# Minibinder contacts on a Phage-Barnase-EndoU-ColicinE5/D-RelE like nuclease

A tyrosine on a target helix, lying against the starting binder's first and second helices, was the landmark of this site. The target was a Phage-Barnase-EndoU-ColicinE5/D-RelE like nuclease 4 domain-containing protein, possibly just one domain of it, and the binder was a 72-residue minibinder.

Target sequence: MDLKEIIQDYHLNFDSKKCKIETGYKQMPFFLVSFTLNDLFHLLGIHKLKTDYRASTWIEAVASDKFVLENYKKHQNYFDIIPRIQNYEFLYEIFYAAKLKVCILEKDLSRNTMKLSVVFYKYDKKKTVVIGLKKDKKRGYFIPATLHVNRNNPYKRYRQTVVTAISWI

Starting binder: SERRRQEAQQIANAVLYDASKEDPSIKEFWRKLVRLGHDARRVKALYEEYRHRFDRKVRRVVEEYIRVLEEA

The two are predicted to dock like this:
Amino acid sequence: MDLKEIIQDYHLNFDSKKCKIETGYKQMPFFLVSFTLNDLFHLLGIHKLKTDYRASTWIEAVASDKFVLENYKKHQNYFDIIPRIQNYEFLYEIFYAAKLKVCILEKDLSRNTMKLSVVFYKYDKKKTVVIGLKKDKKRGYFIPATLHVNRNNPYKRYRQTVVTAISWI
Amino acid sequence: SERRRQEAQQIANAVLYDASKEDPSIKEFWRKLVRLGHDARRVKALYEEYRHRFDRKVRRVVEEYIRVLEEA
Repeated sequence: MDLKEIIQDYHLNFDSKKCKIETGYKQMPFFLVSFTLNDLFHLLGIHKLKTDYRASTWIEAVASDKFVLENYKKHQNYFDIIPRIQNYEFLYEIFYAAKLKVCILEKDLSRNTMKLSVVFYKYDKKKTVVIGLKKDKKRGYFIPATLHVNRNNPYKRYRQTVVTAISWI
Repeated sequence: SERRRQEAQQIANAVLYDASKEDPSIKEFWRKLVRLGHDARRVKALYEEYRHRFDRKVRRVVEEYIRVLEEA
């Protein structure tokens, strides 16, 4: 999928929706994830290109061909973005297919430089694909904050929390 | 019940996700299905459009989901 296809797909199947995730942790028996189209700006690492675009103006610029990712091939962060695009389907694996039966909660993230509240990851083909959620302090729900790909597995040793159910509200 | 609906939906989504990796028709159907939410009539109409393209396992799982939606 290219950027236009990803934006259209996310608009149709994630934007303005909420997902309830139930856990085996008694002090957090469930949490809510809220999705907006603007999530893609940080999810795909577009903010690392240091353009003048904001999330909403970037969405419009992709639709109108004012933003073309190929034009940034020489940017040092271009190659960080490509793996994120290639692993967009991990969102479906987590939130629609419910394939991941565990997550890592903030309480168990001893090294948390990105200040994530919840981590989902998979190790596949010698790569670790990660989706990190952050808590919206004003509203109390979580939002998708990053999708990234590492060559090692930095989350291998963290304590995991069981995900008992996933449902769409 | 709401729990029964959620369980049937999760089973269907897991099967459809796996099948969608190998079959573009299942991928197309599943992307449309997740947009319809819990509308039994619309889900059934979408299924009838695509059912001739599916194997028995996919048909059984989607039909069970529809049956549970119709009970609500």

All structures and binding outcomes here were computed, not measured. Each candidate was made by editing the incumbent, the best binder up to that point, and was compared with it.

## Helix 1 and the target loop

Introduced into the starting binder, A14S and E22K produced a predicted gain in binding. Binder Ala14 had only grazed target Ala97 and Lys99, whereas Ser14 hydrogen-bonded to Lys99 through both backbone and side chain. Binder position 22 had no stable contact before or after, so the new hydroxyl was the likelier cause, though it was not tested alone. This candidate became the incumbent.

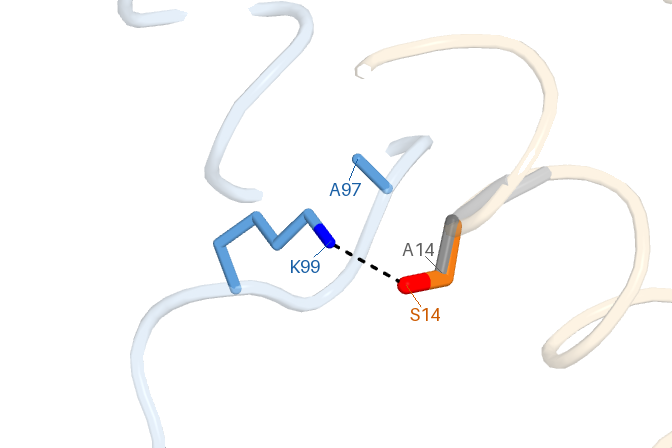
A14S beside target Ala97 and Lys99, with the old side chain gray, the new one orange and target residues blue. Here and below, any dashes link polar atoms that lie close in one sampled model; only those that persist from model to model count as bonds in the text.

## Helix 2 and the target tyrosines

After K21L and V34I, the binder showed a gain in predicted affinity. Binder Val34 had rested against target Asn13 and Tyr96. Ile34 kept both and reached Tyr92, although a backbone hydrogen bond to target Lys17 disappeared. Its extra carbon plausibly filled space beside the rings, while binder position 21 stayed off the interface. Both edits were carried forward.

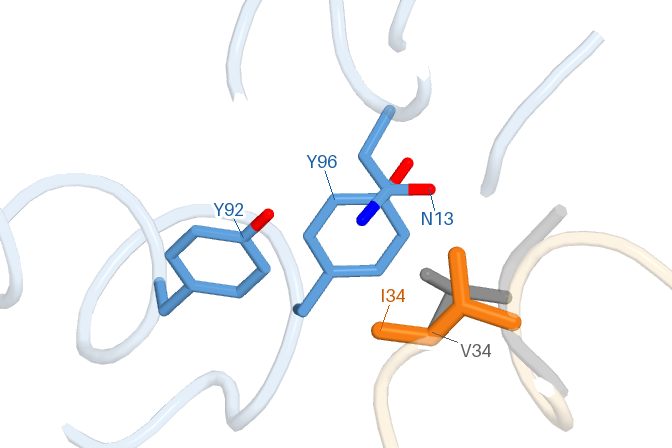
V34I with target Asn13, Tyr92 and Tyr96.

For the K32R and R35Q variant, modelled affinity stayed level. Binder Gln35 lay against target Leu12 as Arg35 had, suggesting that this contact needed no positive charge. Binder position 32 had no lasting partner in either form. The incumbent stayed.

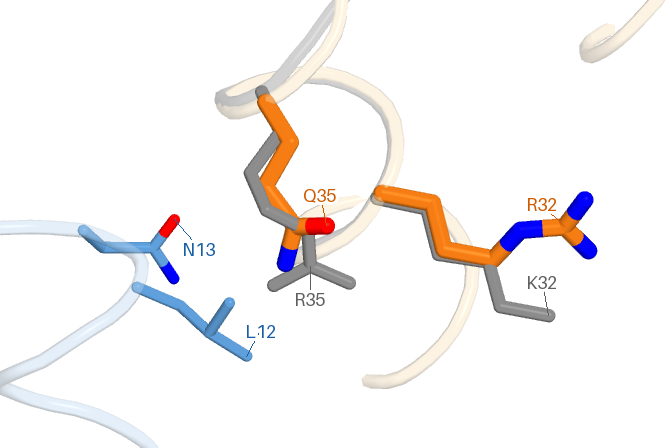
R35Q and K32R with target Leu12 and Asn13.

With I26V and W30F in place, the target was predicted to be engaged about as well as by the incumbent. Binder Trp30 had leaned on target Tyr92 and Tyr96, which the smaller Phe30 scarcely reached, at no apparent cost. Binder position 26 remained out of contact. Neither edit was kept.

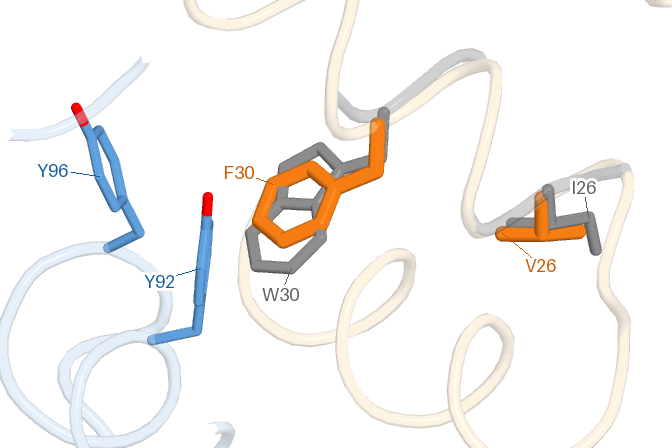
W30F and I26V with target Tyr92 and Tyr96.

Introduced together, W30F and H38L produced a large loss in computed binding. Binder Phe30 again drew back from the target tyrosines, and binder Gln10 gained a hydrogen bond to the backbone of target Ile166. Since W30F had just been tolerated, suspicion fell on H38L, but that loop position had no steady target contact to explain the loss.

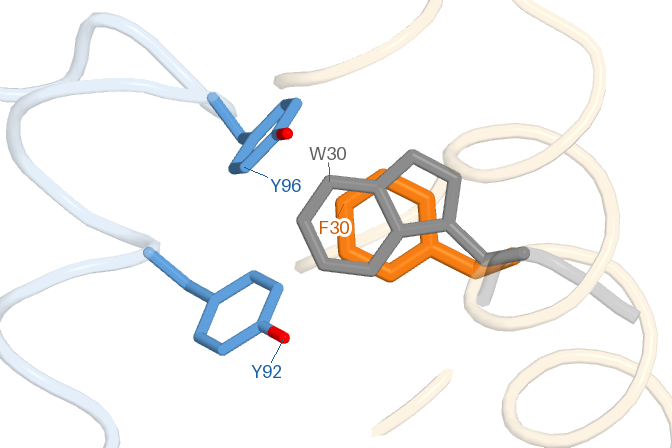
W30F with target Tyr92 and Tyr96.

After R31I and I34E, the binder showed a large loss in predicted affinity and could not be placed reliably. Binder Arg31 had formed salt bridges with target Asp9 and Glu89 and a hydrogen bond to Tyr92, none of which isoleucine could supply. Binder Glu34 would also have brought a negative charge to a packing site near those acids. Either edit could have been responsible.

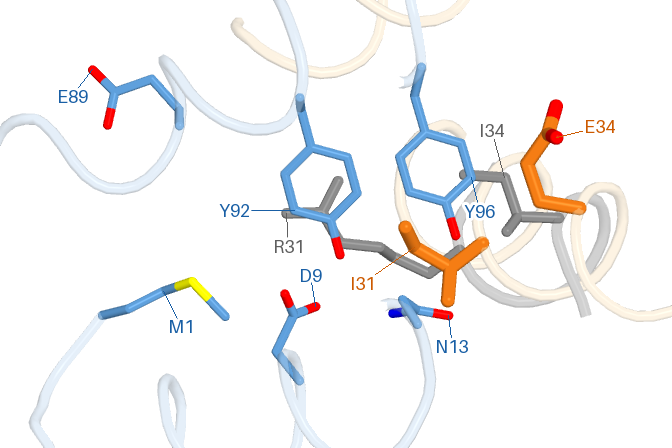
R31I and I34E with target Asp9, Asn13, Glu89, Tyr92 and Tyr96.

## The rim and the acidic patch

For the Q10L and R35E variant, expected affinity fell sharply. Binder Gln10 had sat against target Ala98, which Leu10 only brushed. Binder Glu35 still touched target Leu12, but its charge may have been unwelcome near the target's acids. Packing was also lost between binder Tyr17 and target Tyr92, and between binder Arg31 and target Asp9.

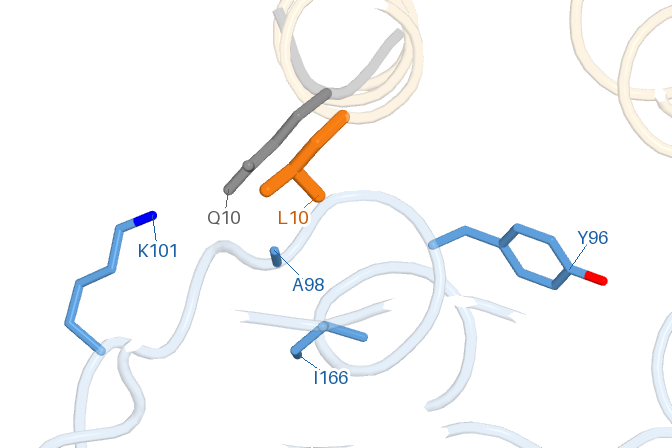
Q10L with target Tyr96, Ala98, Lys101 and Ile166.

With K27E and R31K in place, modelled binding was weaker than the incumbent's. Binder Glu27 gave up the salt bridge from Lys27 to target Glu89. Binder Lys31 still paired with target Asp9 but lacked arginine's bonds to Glu89 and Tyr92. Leaving Glu89 without either partner probably contributed to the loss.

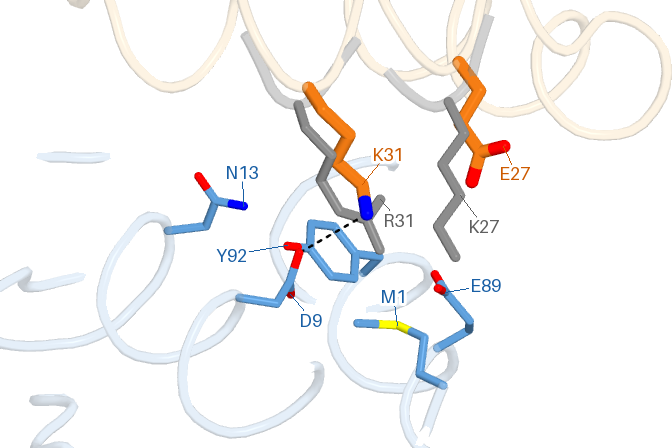
R31K and K27E with target Asp9, Glu89 and Tyr92.

Introduced into the incumbent, Q6F and W30F produced no net change in predicted binding. Binder Phe6 settled against target Ser167, which Gln6 had hardly touched. Meanwhile binder Phe30 loosened from the target tyrosines, and binder Ser14 lost its backbone bond to target Lys99. These effects were perhaps small or offsetting, and the incumbent stood.

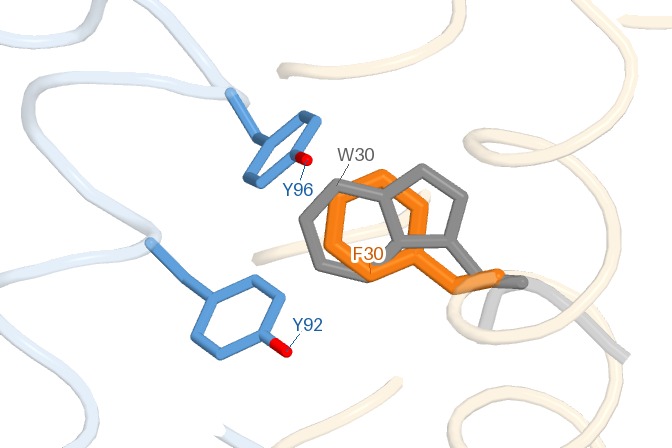
W30F beside target Tyr92 and Tyr96.

## Outside the contact face

After F54L and R56E, the binder showed a gain in computed affinity. Neither binder position 54, in a loop, nor 56, in helix 4, held a stable contact with the target before or after, so the contacts did not explain the gain. This candidate became the incumbent.

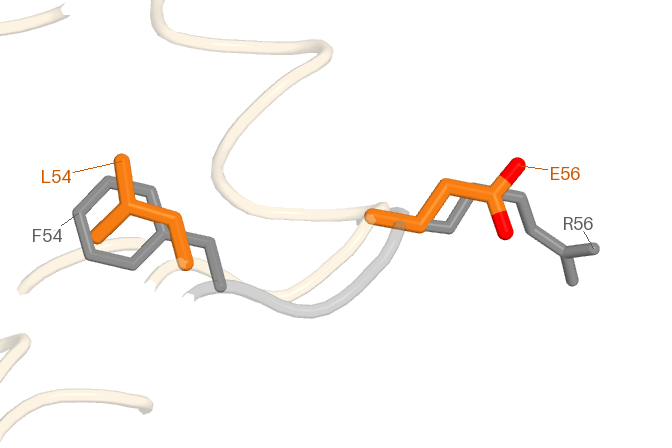
F54L and R56E, with no target residue near enough to draw.

## Polar contacts along helix 1

For the S14N and Y17H variant, predicted affinity fell. Binder Asn14 hydrogen-bonded to target Lys99 and the Ala97 backbone, but lacked serine's backbone bond to Lys99. The shorter binder His17 lost tyrosine's hydrogen bond to target Glu93 and its packing against Tyr92. New bonds from binder Gln10 to the target backbone apparently did not compensate.

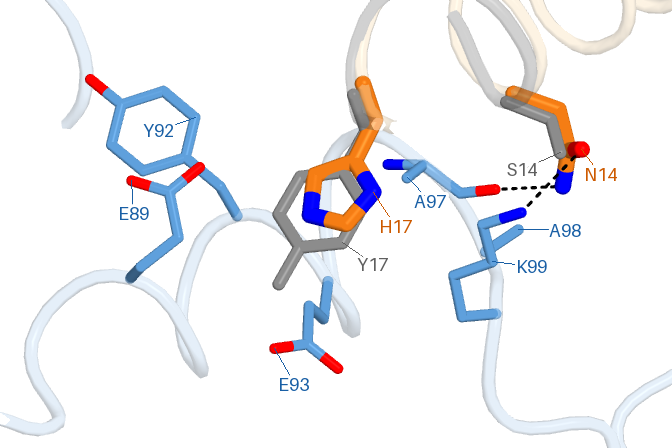
Y17H and S14N with target Tyr92, Glu93, Ala97 and Lys99.

With D18Y and I34K in place, the target was predicted to be engaged far worse, and no dependable binding arrangement emerged. Tyrosine could not reproduce the salt bridge from binder Asp18 to target Lys99. Binder Lys34 would have placed a charge where isoleucine met the target tyrosines. The two effects could not be separated.

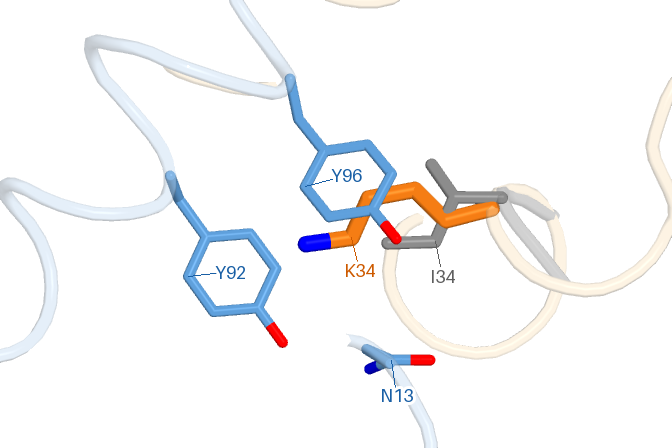
I34K, laid onto the earlier design's pose, with target Asn13, Tyr92 and Tyr96.

Introduced together, Q10W and N13L produced a large predicted loss in binding and left the binder's placement uncertain. Binder Asn13 had hydrogen-bonded to the backbone of target Tyr96, which a leucine side chain could not do. Tryptophan may also have been too bulky for the place binder Gln10 held against target Ala98.

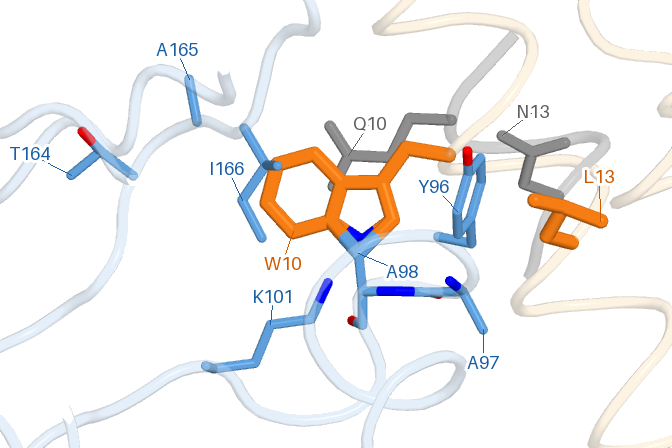
Q10W and N13L with target Tyr96, Ala97, Ala98 and Ile166.

## The basic side chains of helix 2

After R31E and R35Q, the binder showed a steep loss in expected affinity, with no trustworthy model of the complex. Binder Arg35 had touched target Leu12 and, in this incumbent, hydrogen-bonded to target Asn13. Because R35Q had been tolerated earlier, the likelier cause was binder Glu31, an acid facing target Asp9 and Glu89 where arginine had bridged them.

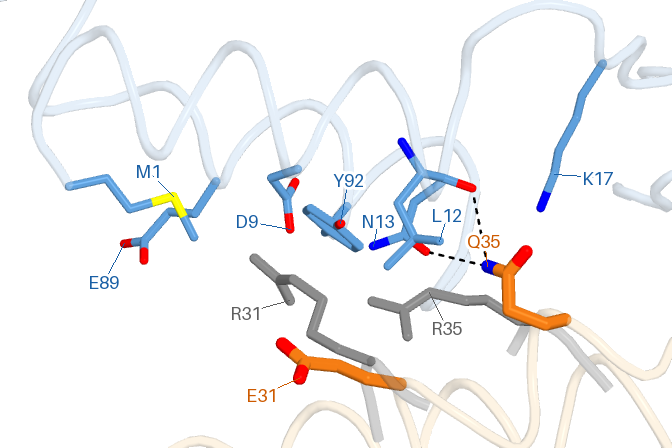
R31E and R35Q with target Asp9, Leu12, Asn13, Glu89 and Tyr92.

For the K27Y and R35Q variant, computed affinity fell far below the incumbent's. Binder Tyr27 replaced the salt bridge to target Glu89 with a hydrogen bond. Binder Gln35 kept target Leu12 but lost the bond to target Asn13, and binder Tyr17 slipped off target Tyr92. The earlier tolerance of R35Q pointed toward K27Y, though lost charge seemed an incomplete explanation, since the K27E candidate had suffered less.

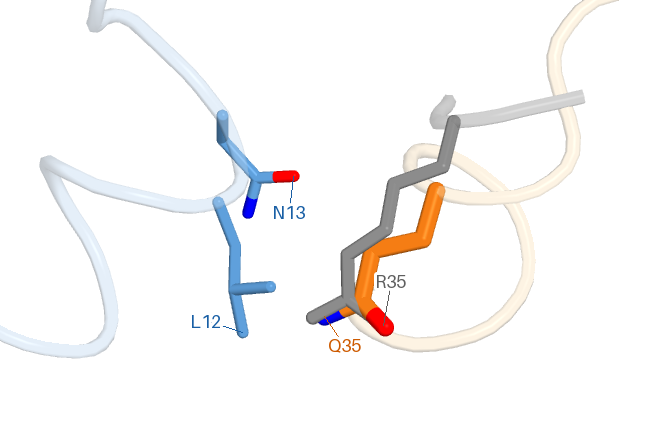
R35Q with target Leu12 and Asn13.

With R3K and R31W in place, modelled binding was much weaker. Binder Arg3, in helix 1, had formed a salt bridge with target Glu22 that Lys3 did not maintain. Binder Trp31 lay against target Met1 and Glu89 without any of arginine's polar bonds. This fitted a preference for arginine at position 31, although both edits removed charge pairs.

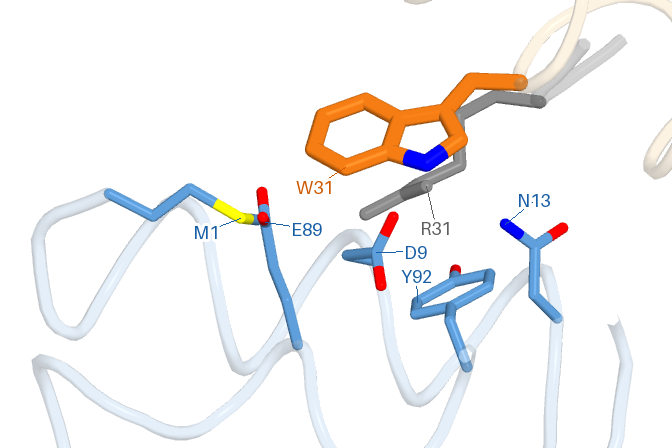
R31W with target Met1, Asp9, Glu89 and Tyr92.

## Packing beside the target tyrosines

Introduced into the incumbent, S14L and I34L produced a loss in predicted binding. Binder Leu14 touched target Lys99 without serine's hydrogen bonds. Binder Leu34 kept both target tyrosines but no longer met target Asn13. Lost polar bonding, altered branching or both may have mattered.

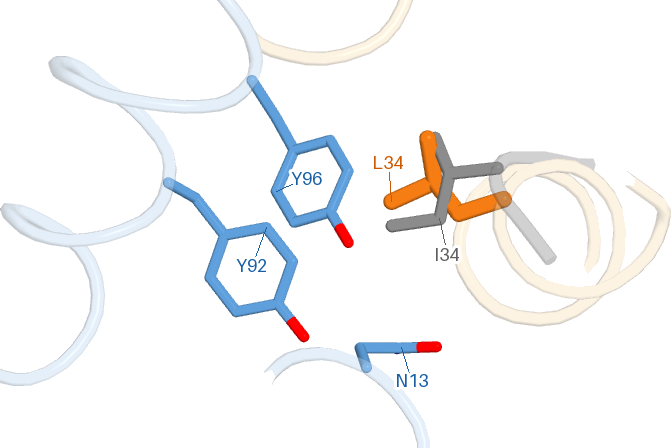
I34L with target Asn13, Tyr92 and Tyr96.

After R3Q and I34R, the binder showed a large loss in modelled affinity. Binder Gln3 gave up the salt bridge to target Glu22. Binder Arg34 left target Tyr96 and formed salt bridges with Asp9 and Glu89, but binder Arg31 lost its own bridge to Asp9. Binder Tyr17 and Trp30 also came away from target Tyr92 and Tyr96, respectively. The new arginine seemed to compete with existing contacts.

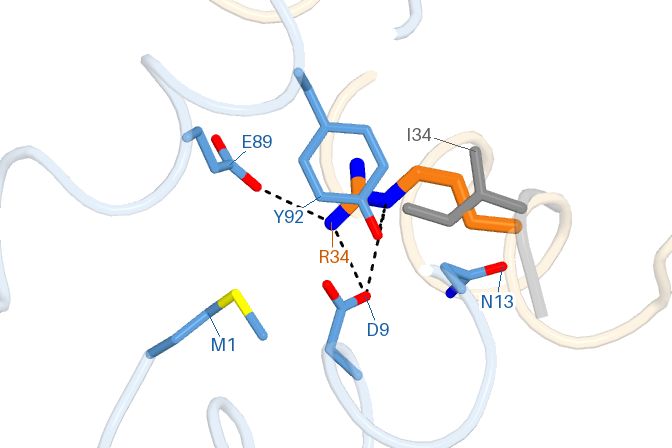
I34R, with the old binder laid onto the new pose, beside target Asp9, Asn13, Glu89 and Tyr92.

## The whole interface

The best design overall carried A14S, K21L, E22K, V34I, F54L and R56E. It was predicted to bind far better than the starting binder, and its interface was modelled with confidence.

Final binder: SERRRQEAQQIANSVLYDASLKDPSIKEFWRKLIRLGHDARRVKALYEEYRHRLDEKVRRVVEEYIRVLEEA

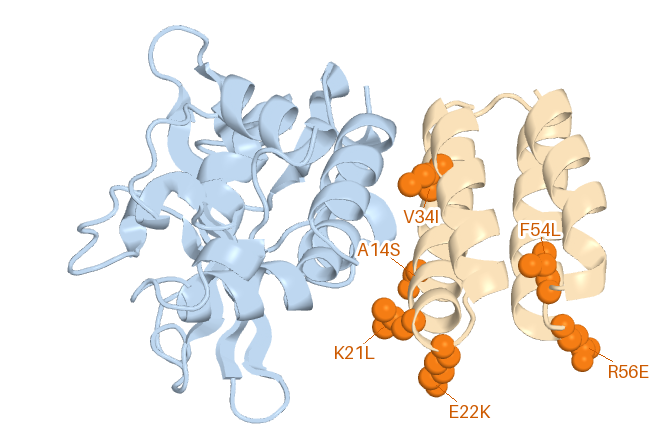
The final complex, with the target pale blue, the binder pale orange and side chains that differ from the start as orange spheres.

On binder helix 2, the predictions favored arginine at 31 to span target Asp9, Glu89 and Tyr92, lysine at 27 to pair with target Glu89, and isoleucine at 34 to fit against target Asn13, Tyr92 and Tyr96. Binder positions 30 and 35 appeared more forgiving, accepting phenylalanine and glutamine in some combinations.

On helix 1, they favored a largely polar face: binder Ser14 and Asp18 for target Lys99, binder Tyr17 for target Glu93 and Tyr92, binder Asn13 for the target Tyr96 backbone, binder Gln10 against target Ala98, and binder Arg3 for target Glu22.

They disfavored candidates that put a charge at binder position 34 or an acid at 27, 31 or 35, replaced Arg31, or traded helix 1's polar contacts for bulky or hydrophobic groups. Because edits came in pairs, these preferences remained inferences, and positions outside the contact face also appeared to shift predicted binding.